# Antibody Fv substitutions against a GP-PDE domain-containing protein

The target was a GP-PDE domain-containing protein from Actinomycetota, possibly a single domain of it.

Target sequence: MSGAFDALQVPERIASRRLVEAAHRGGKQVHVWTVNDPAAMRRLLDLGVDGIVSDRPDLLNEVVLGS

Starting Fv, numbered sequentially along each chain: VH: QVQLQESGPGLVKPSETLSLTCTVSGGSISVDLVFWGWIRQPPGKGLEWIGSILFVGLALYNPSLKSRVTISVDTSKNQFSLKMNSMTAADTAVYYCARNREDYDDDSGRFRNKGFDYWGQGTLVTVSS VL: QSALTQPPSVSGAPGQRVAISCTGSSANIGAGYDVHWYQQLPRTAPKLLIYGDNKGPSGVPDRFSGSQSGTSASLVITGLQPEDEADYFCQSSYGKGINRVFGTGTKVTVL

No binder here was made or tested, so all structures and binding effects are predictions.

## The heavy-chain loops and light CDR-L3

The first step made heavy F35->W + F111->V. F35 had grazed target I14, while F111 had packed against target V10, P11 and W33. Here is what the pair did: it sharply lowered predicted affinity relative to the baseline, the best design so far. The variant could not be placed reliably. Valine may have been too small for that nonpolar patch, or tryptophan too bulky at 35.

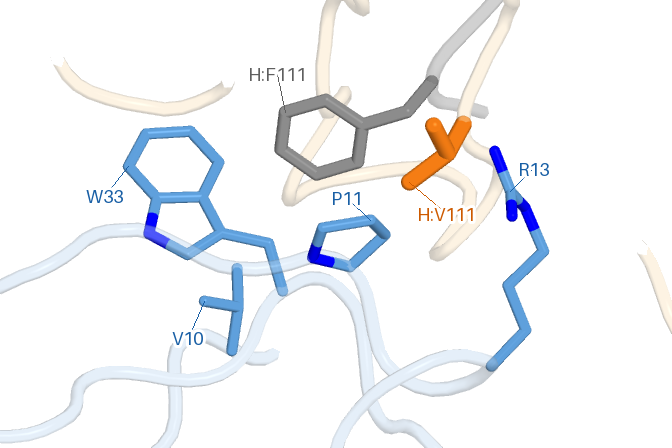
Heavy F111->V, overlaid on the baseline pose, by target V10, P11, R13 and W33, with the old side chain gray, the new one orange and target residues blue. In every panel, a dashed line is a polar contact in that particular model; the text follows the consensus of the predictions, so the two can differ.

Next came heavy F35->Y + light K96->R, at residues that had brushed target I14 and R13, respectively. Placed in the baseline, they shifted predicted binding unfavorably. The pose was uncertain, so contacts could not explain the loss.

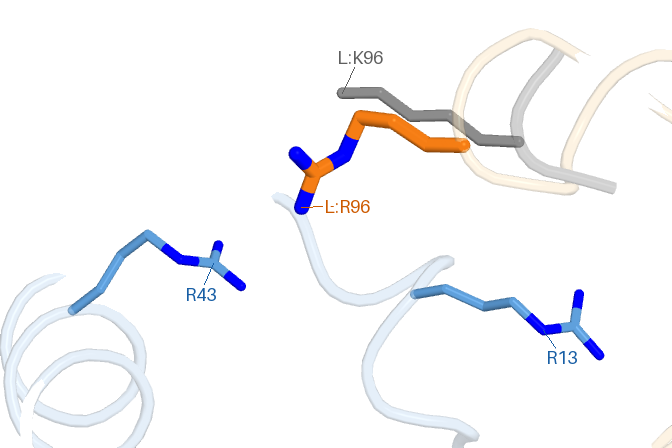
Light K96->R near target R13 and R43.

## CDR-H2 and the helix around target R18

Step 3 made heavy L58->F + A59->D. L58 had rested on target R18 and L19, and A59 had only skimmed R18. In a word, the prediction was better, and the pair entered the baseline. F58 kept the same partners, while D59 formed a salt bridge and a backbone hydrogen bond with R18. A broader ring and a complementary charge could both have helped.

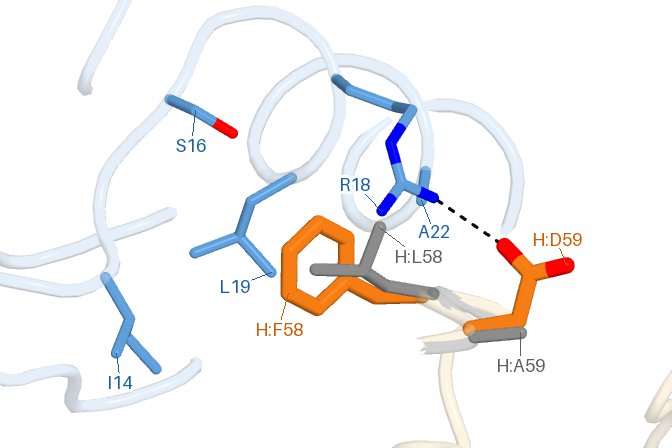
Heavy L58->F + A59->D beside target R18, L19 and A22.

Step 4 combined heavy F58->L + K114->R + light K55->P. F58 had lain against target R18 and L19, and neither lysine had made lasting contact. The variant looked like a far worse binder in the prediction, with no dependable pose. Losing the ring was a plausible cause, since only that substitution altered a contact residue.

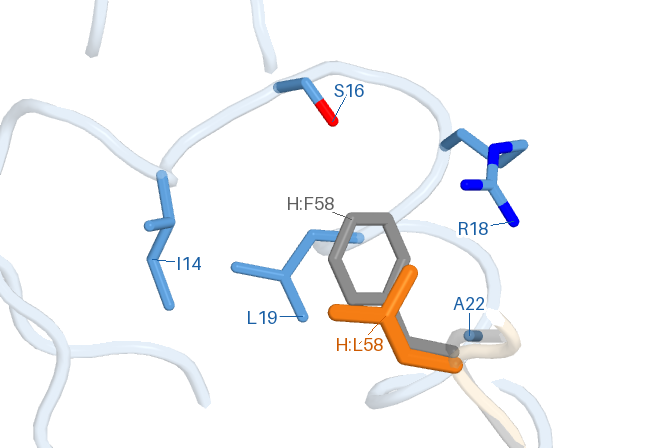
Heavy F58->L, overlaid on the baseline pose, near target R18 and L19.

Step 5 tried heavy G57->L + D59->Y. G57 had just reached target A22, and D59 had held R18. The modelled interaction was greatly weakened, and its geometry was unresolved. Tyrosine could not keep the salt bridge, and leucine may have strained a turn that relied on glycine's flexibility.

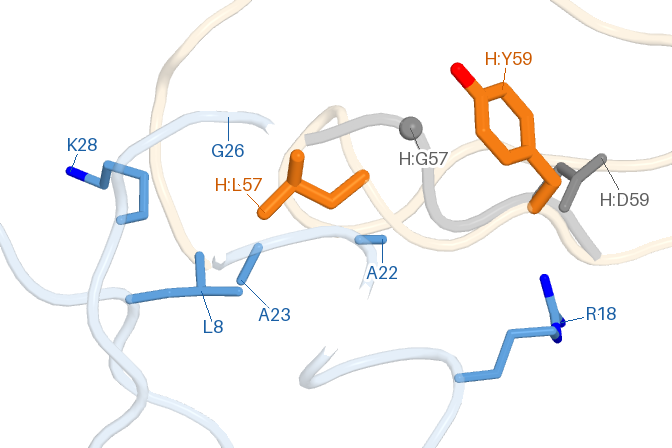
Heavy G57->L + D59->Y, overlaid on the baseline pose, near target R18, A22 and A23.

## The target stretch from L8 to R13

In step 6, heavy L33 had covered target Q9, V10 and P11, and light G97 had hydrogen-bonded to R13 through the backbone. Heavy L33->G + light G97->L: a much worse predicted binder. No trustworthy pose emerged. Stripping the side chain at 33 probably cost packing, while adding one at 97 may have distorted CDR-L3.

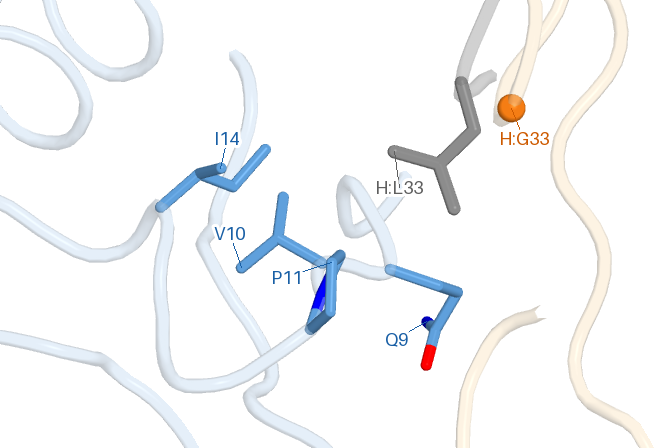
Heavy L33->G near target Q9, V10, P11 and I14.

Step 7 made heavy D32->K + K114->R + light K55->P. D32 had leaned on target L8, and both lysines had stayed clear of the target. This set raised predicted affinity and became the baseline. None of the new residues held a steady contact, but heavy F111 gained packing on target Q9 and V10, while heavy L33 lost P11. The benefit may have come indirectly, through loop positioning. The two lysine replacements were tolerated here, which strengthened the suspicion against F58->L in step 4.

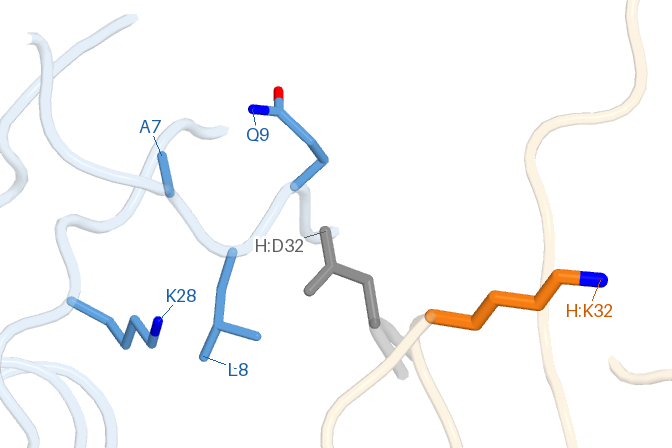
Heavy D32->K near target A7, L8, Q9 and K28.

Step 8 paired heavy F55->L + light G97->A. F55 had packed against target L8 and K28, and G97 had kept its backbone bond to R13. In the baseline, these substitutions shifted computed binding very unfavorably and left the pose in doubt. Leucine may have covered less surface than the ring. Both replacements of G97 had now accompanied large losses, though neither was tried alone.

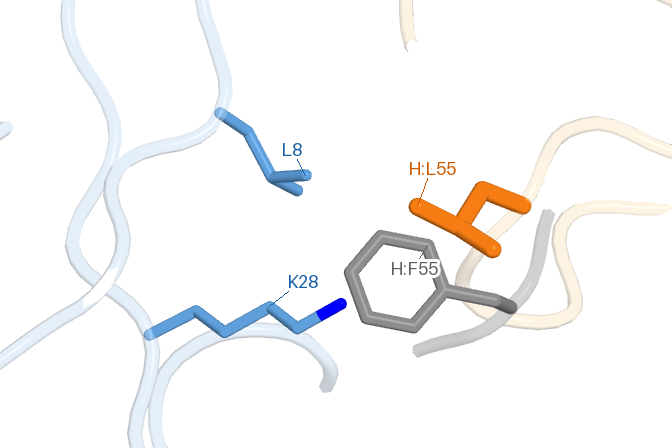
Heavy F55->L near target L8 and K28.

## Heavy position 58 and the basic target residues

Step 9 made heavy F58->L + D59->A, restoring the starting residues where the ring had met target R18 and L19 and the carboxylate had paired with R18. The predicted verdict was far worse, with no reliable placement. This supported the value of F58 and D59 together without separating their shares.

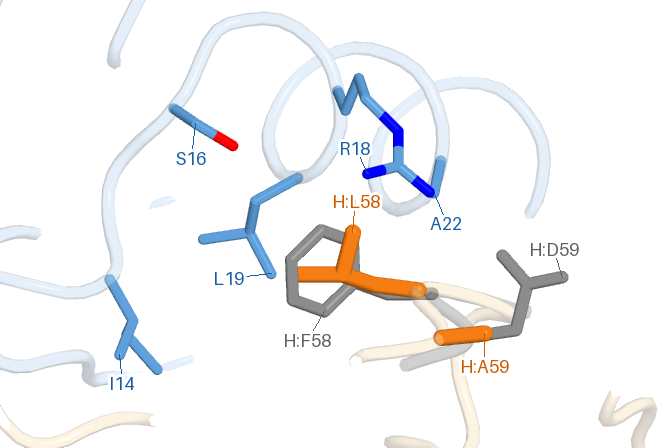
Heavy F58->L + D59->A beside target R18 and L19.

Step 10 tried heavy F58->L + light K96->R + N99->R. F58 had contacted target R18 and L19, K96 had grazed R13, and N99 had lacked a steady partner. The variant looked like a much poorer binder when modelled. L58 still packed on R18 and L19, R99 found no stable contact, and R96 sat close to target R43. Repulsion between those two arginines may have compounded the loss of the ring.

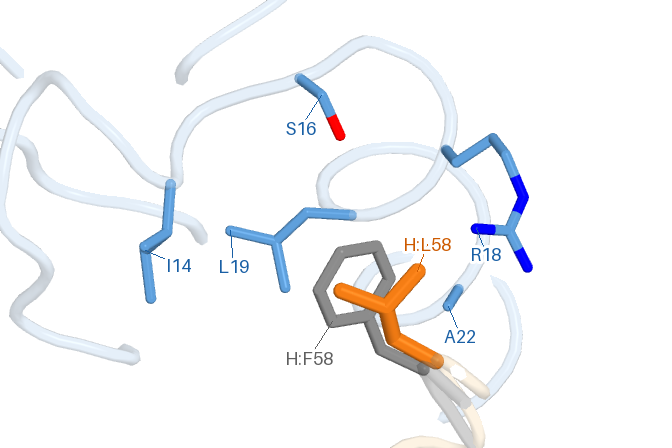
Heavy F58->L near target I14, R18 and L19.

Step 11 made heavy F58->W + E102->M + light I98->P. F58 had packed on target R18 and L19, E102 had formed a salt bridge with R13, and I98 had rested on I14. The predicted interaction was severely weakened, and the complex had no clear arrangement. Methionine removed the charge partner for R13, proline may have bent CDR-L3, and tryptophan may have been too large.

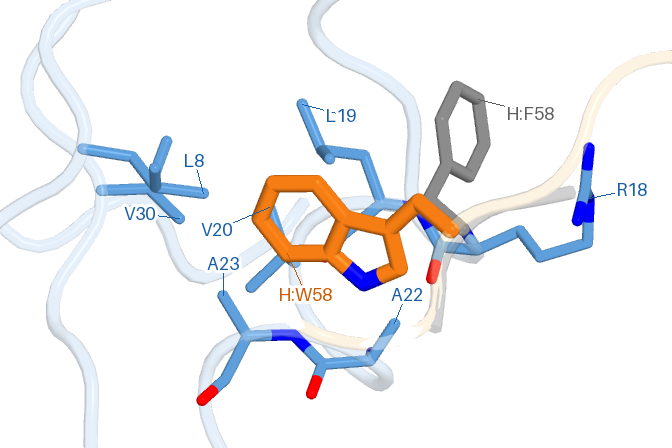
Heavy F58->W, overlaid on the baseline pose, among target R18, L19, A22 and A23.

Step 12 revisited heavy F58 and D59, which had gripped target R18 and L19, along with light K96 at the edge of R13. Heavy F58->L + D59->A + light K96->R: a far worse predicted binder. The pose was again uncertain, and arginine at 96 did not rescue the reversion from step 9.

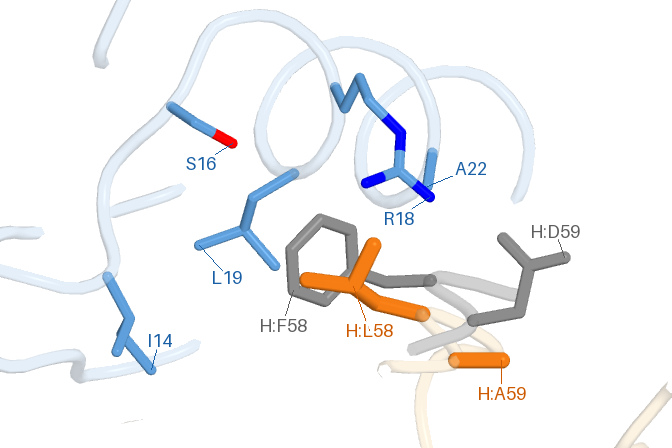
Heavy F58->L + D59->A near target S16, R18 and L19.

## Nonpolar patches and the target's N-terminal loop

Step 13 made heavy V56->L + Y104->V. V56 had nestled against target L8, A22 and A23, and Y104 against W33. The pair lowered predicted affinity steeply and yielded no credible pose. Leucine may have crowded the helix face at the two alanines, while valine gave up the aromatic contact with W33.

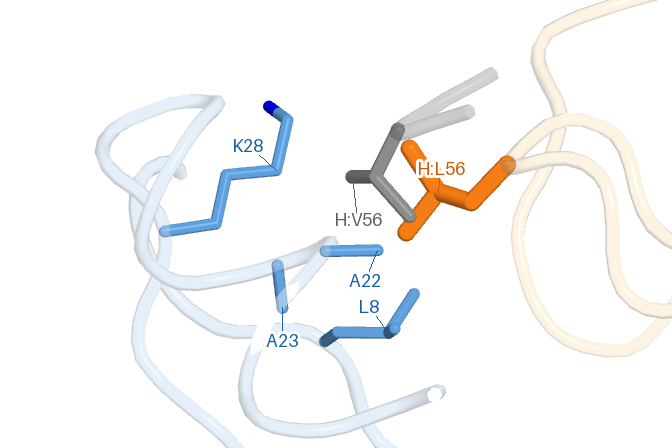
Heavy V56->L near target L8, A22, A23 and K28.

Step 14 introduced heavy S30->D + L60->M. S30 had made no sustained contact, and L60 had brushed target R18. They shifted predicted binding favorably and joined the baseline. D30 lightly touched target S2, G3 and F5, while M60 had no steady partner. Elsewhere, heavy F55 gained packing on F5, and light K96 gained packing and a backbone hydrogen bond with R13. These contacts suggested a small resettling of the interface, attributable to neither substitution alone.

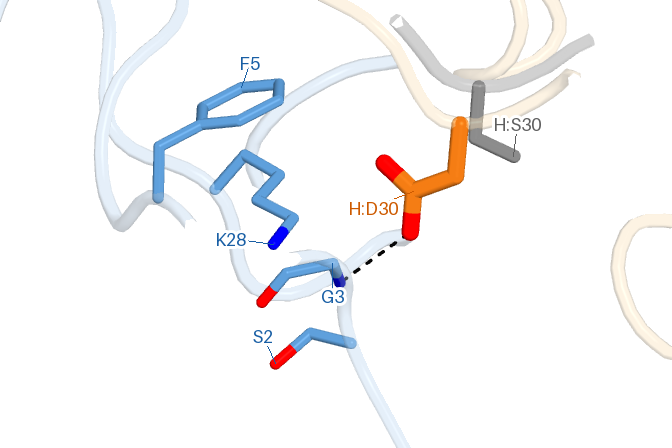
Heavy S30->D near target S2, G3, F5 and K28.

Step 15 made heavy L33->Y + F111->Y. L33 had by then packed on target I14, and F111 on Q9, V10, P11 and W33. Summed up, the prediction was much worse. Y33 reached V10, P11 and I14, and Y111 kept all its partners but Q9. Heavy F35 and F58 gained I14, but heavy F55 lost F5, heavy Y104 lost W33, and light K96 lost its packing on R13. The larger side chains seemed to gain local contact by unseating other parts of the interface.

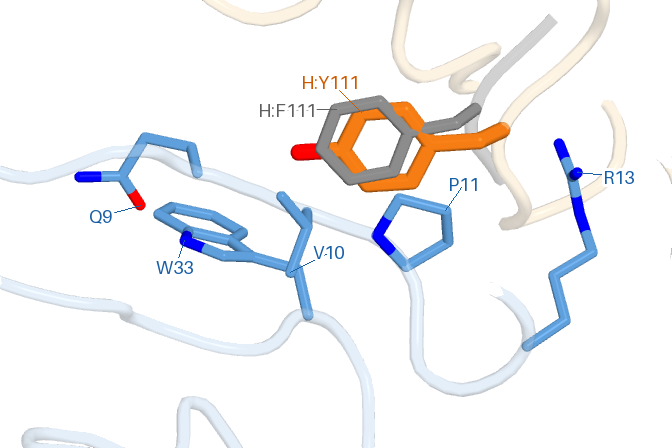
Heavy F111->Y near target Q9, V10, P11 and W33.

## The whole interface

The best design came from step 14 and carried heavy S30->D + D32->K + L58->F + A59->D + L60->M + K114->R + light K55->P. It was predicted to bind far better than the start, with a confidently modelled interface.

Final sequence: VH: QVQLQESGPGLVKPSETLSLTCTVSGGSIDVKLVFWGWIRQPPGKGLEWIGSILFVGFDMYNPSLKSRVTISVDTSKNQFSLKMNSMTAADTAVYYCARNREDYDDDSGRFRNRGFDYWGQGTLVTVSS VL: QSALTQPPSVSGAPGQRVAISCTGSSANIGAGYDVHWYQQLPRTAPKLLIYGDNPGPSGVPDRFSGSQSGTSASLVITGLQPEDEADYFCQSSYGKGINRVFGTGTKVTVL

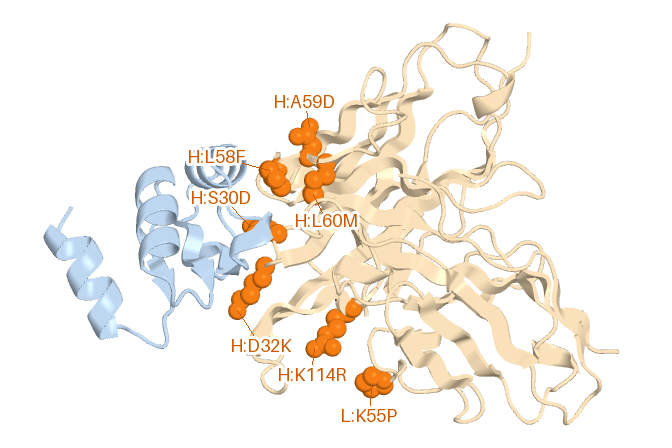
The final complex, with the target pale blue, the binder pale orange and side chains that differ from the start as orange spheres.

The predictions favored acidic partners for the target's arginines: heavy D59 for R18 and heavy E102 for R13, which light K96 also held through packing and a backbone bond. They favored aromatic rings at heavy F58 against target R18 and L19, F55 against F5 and K28, F111 against Q9 through P11 and W33, and Y104 against W33. Aliphatic side chains suited the remaining patches, with heavy V56 on target A22 and A23, and heavy L33 and light I98 on I14. Heavy K32 added packing on target F5.

The predictions argued against shrinking those rings, removing either salt bridge, adding bulk at heavy 33, 35, 56, 58 or 111, replacing the glycines at heavy 57 and light 97, or placing arginine at light 96 near target R43. Because every step combined substitutions, each single-position preference remained an inference.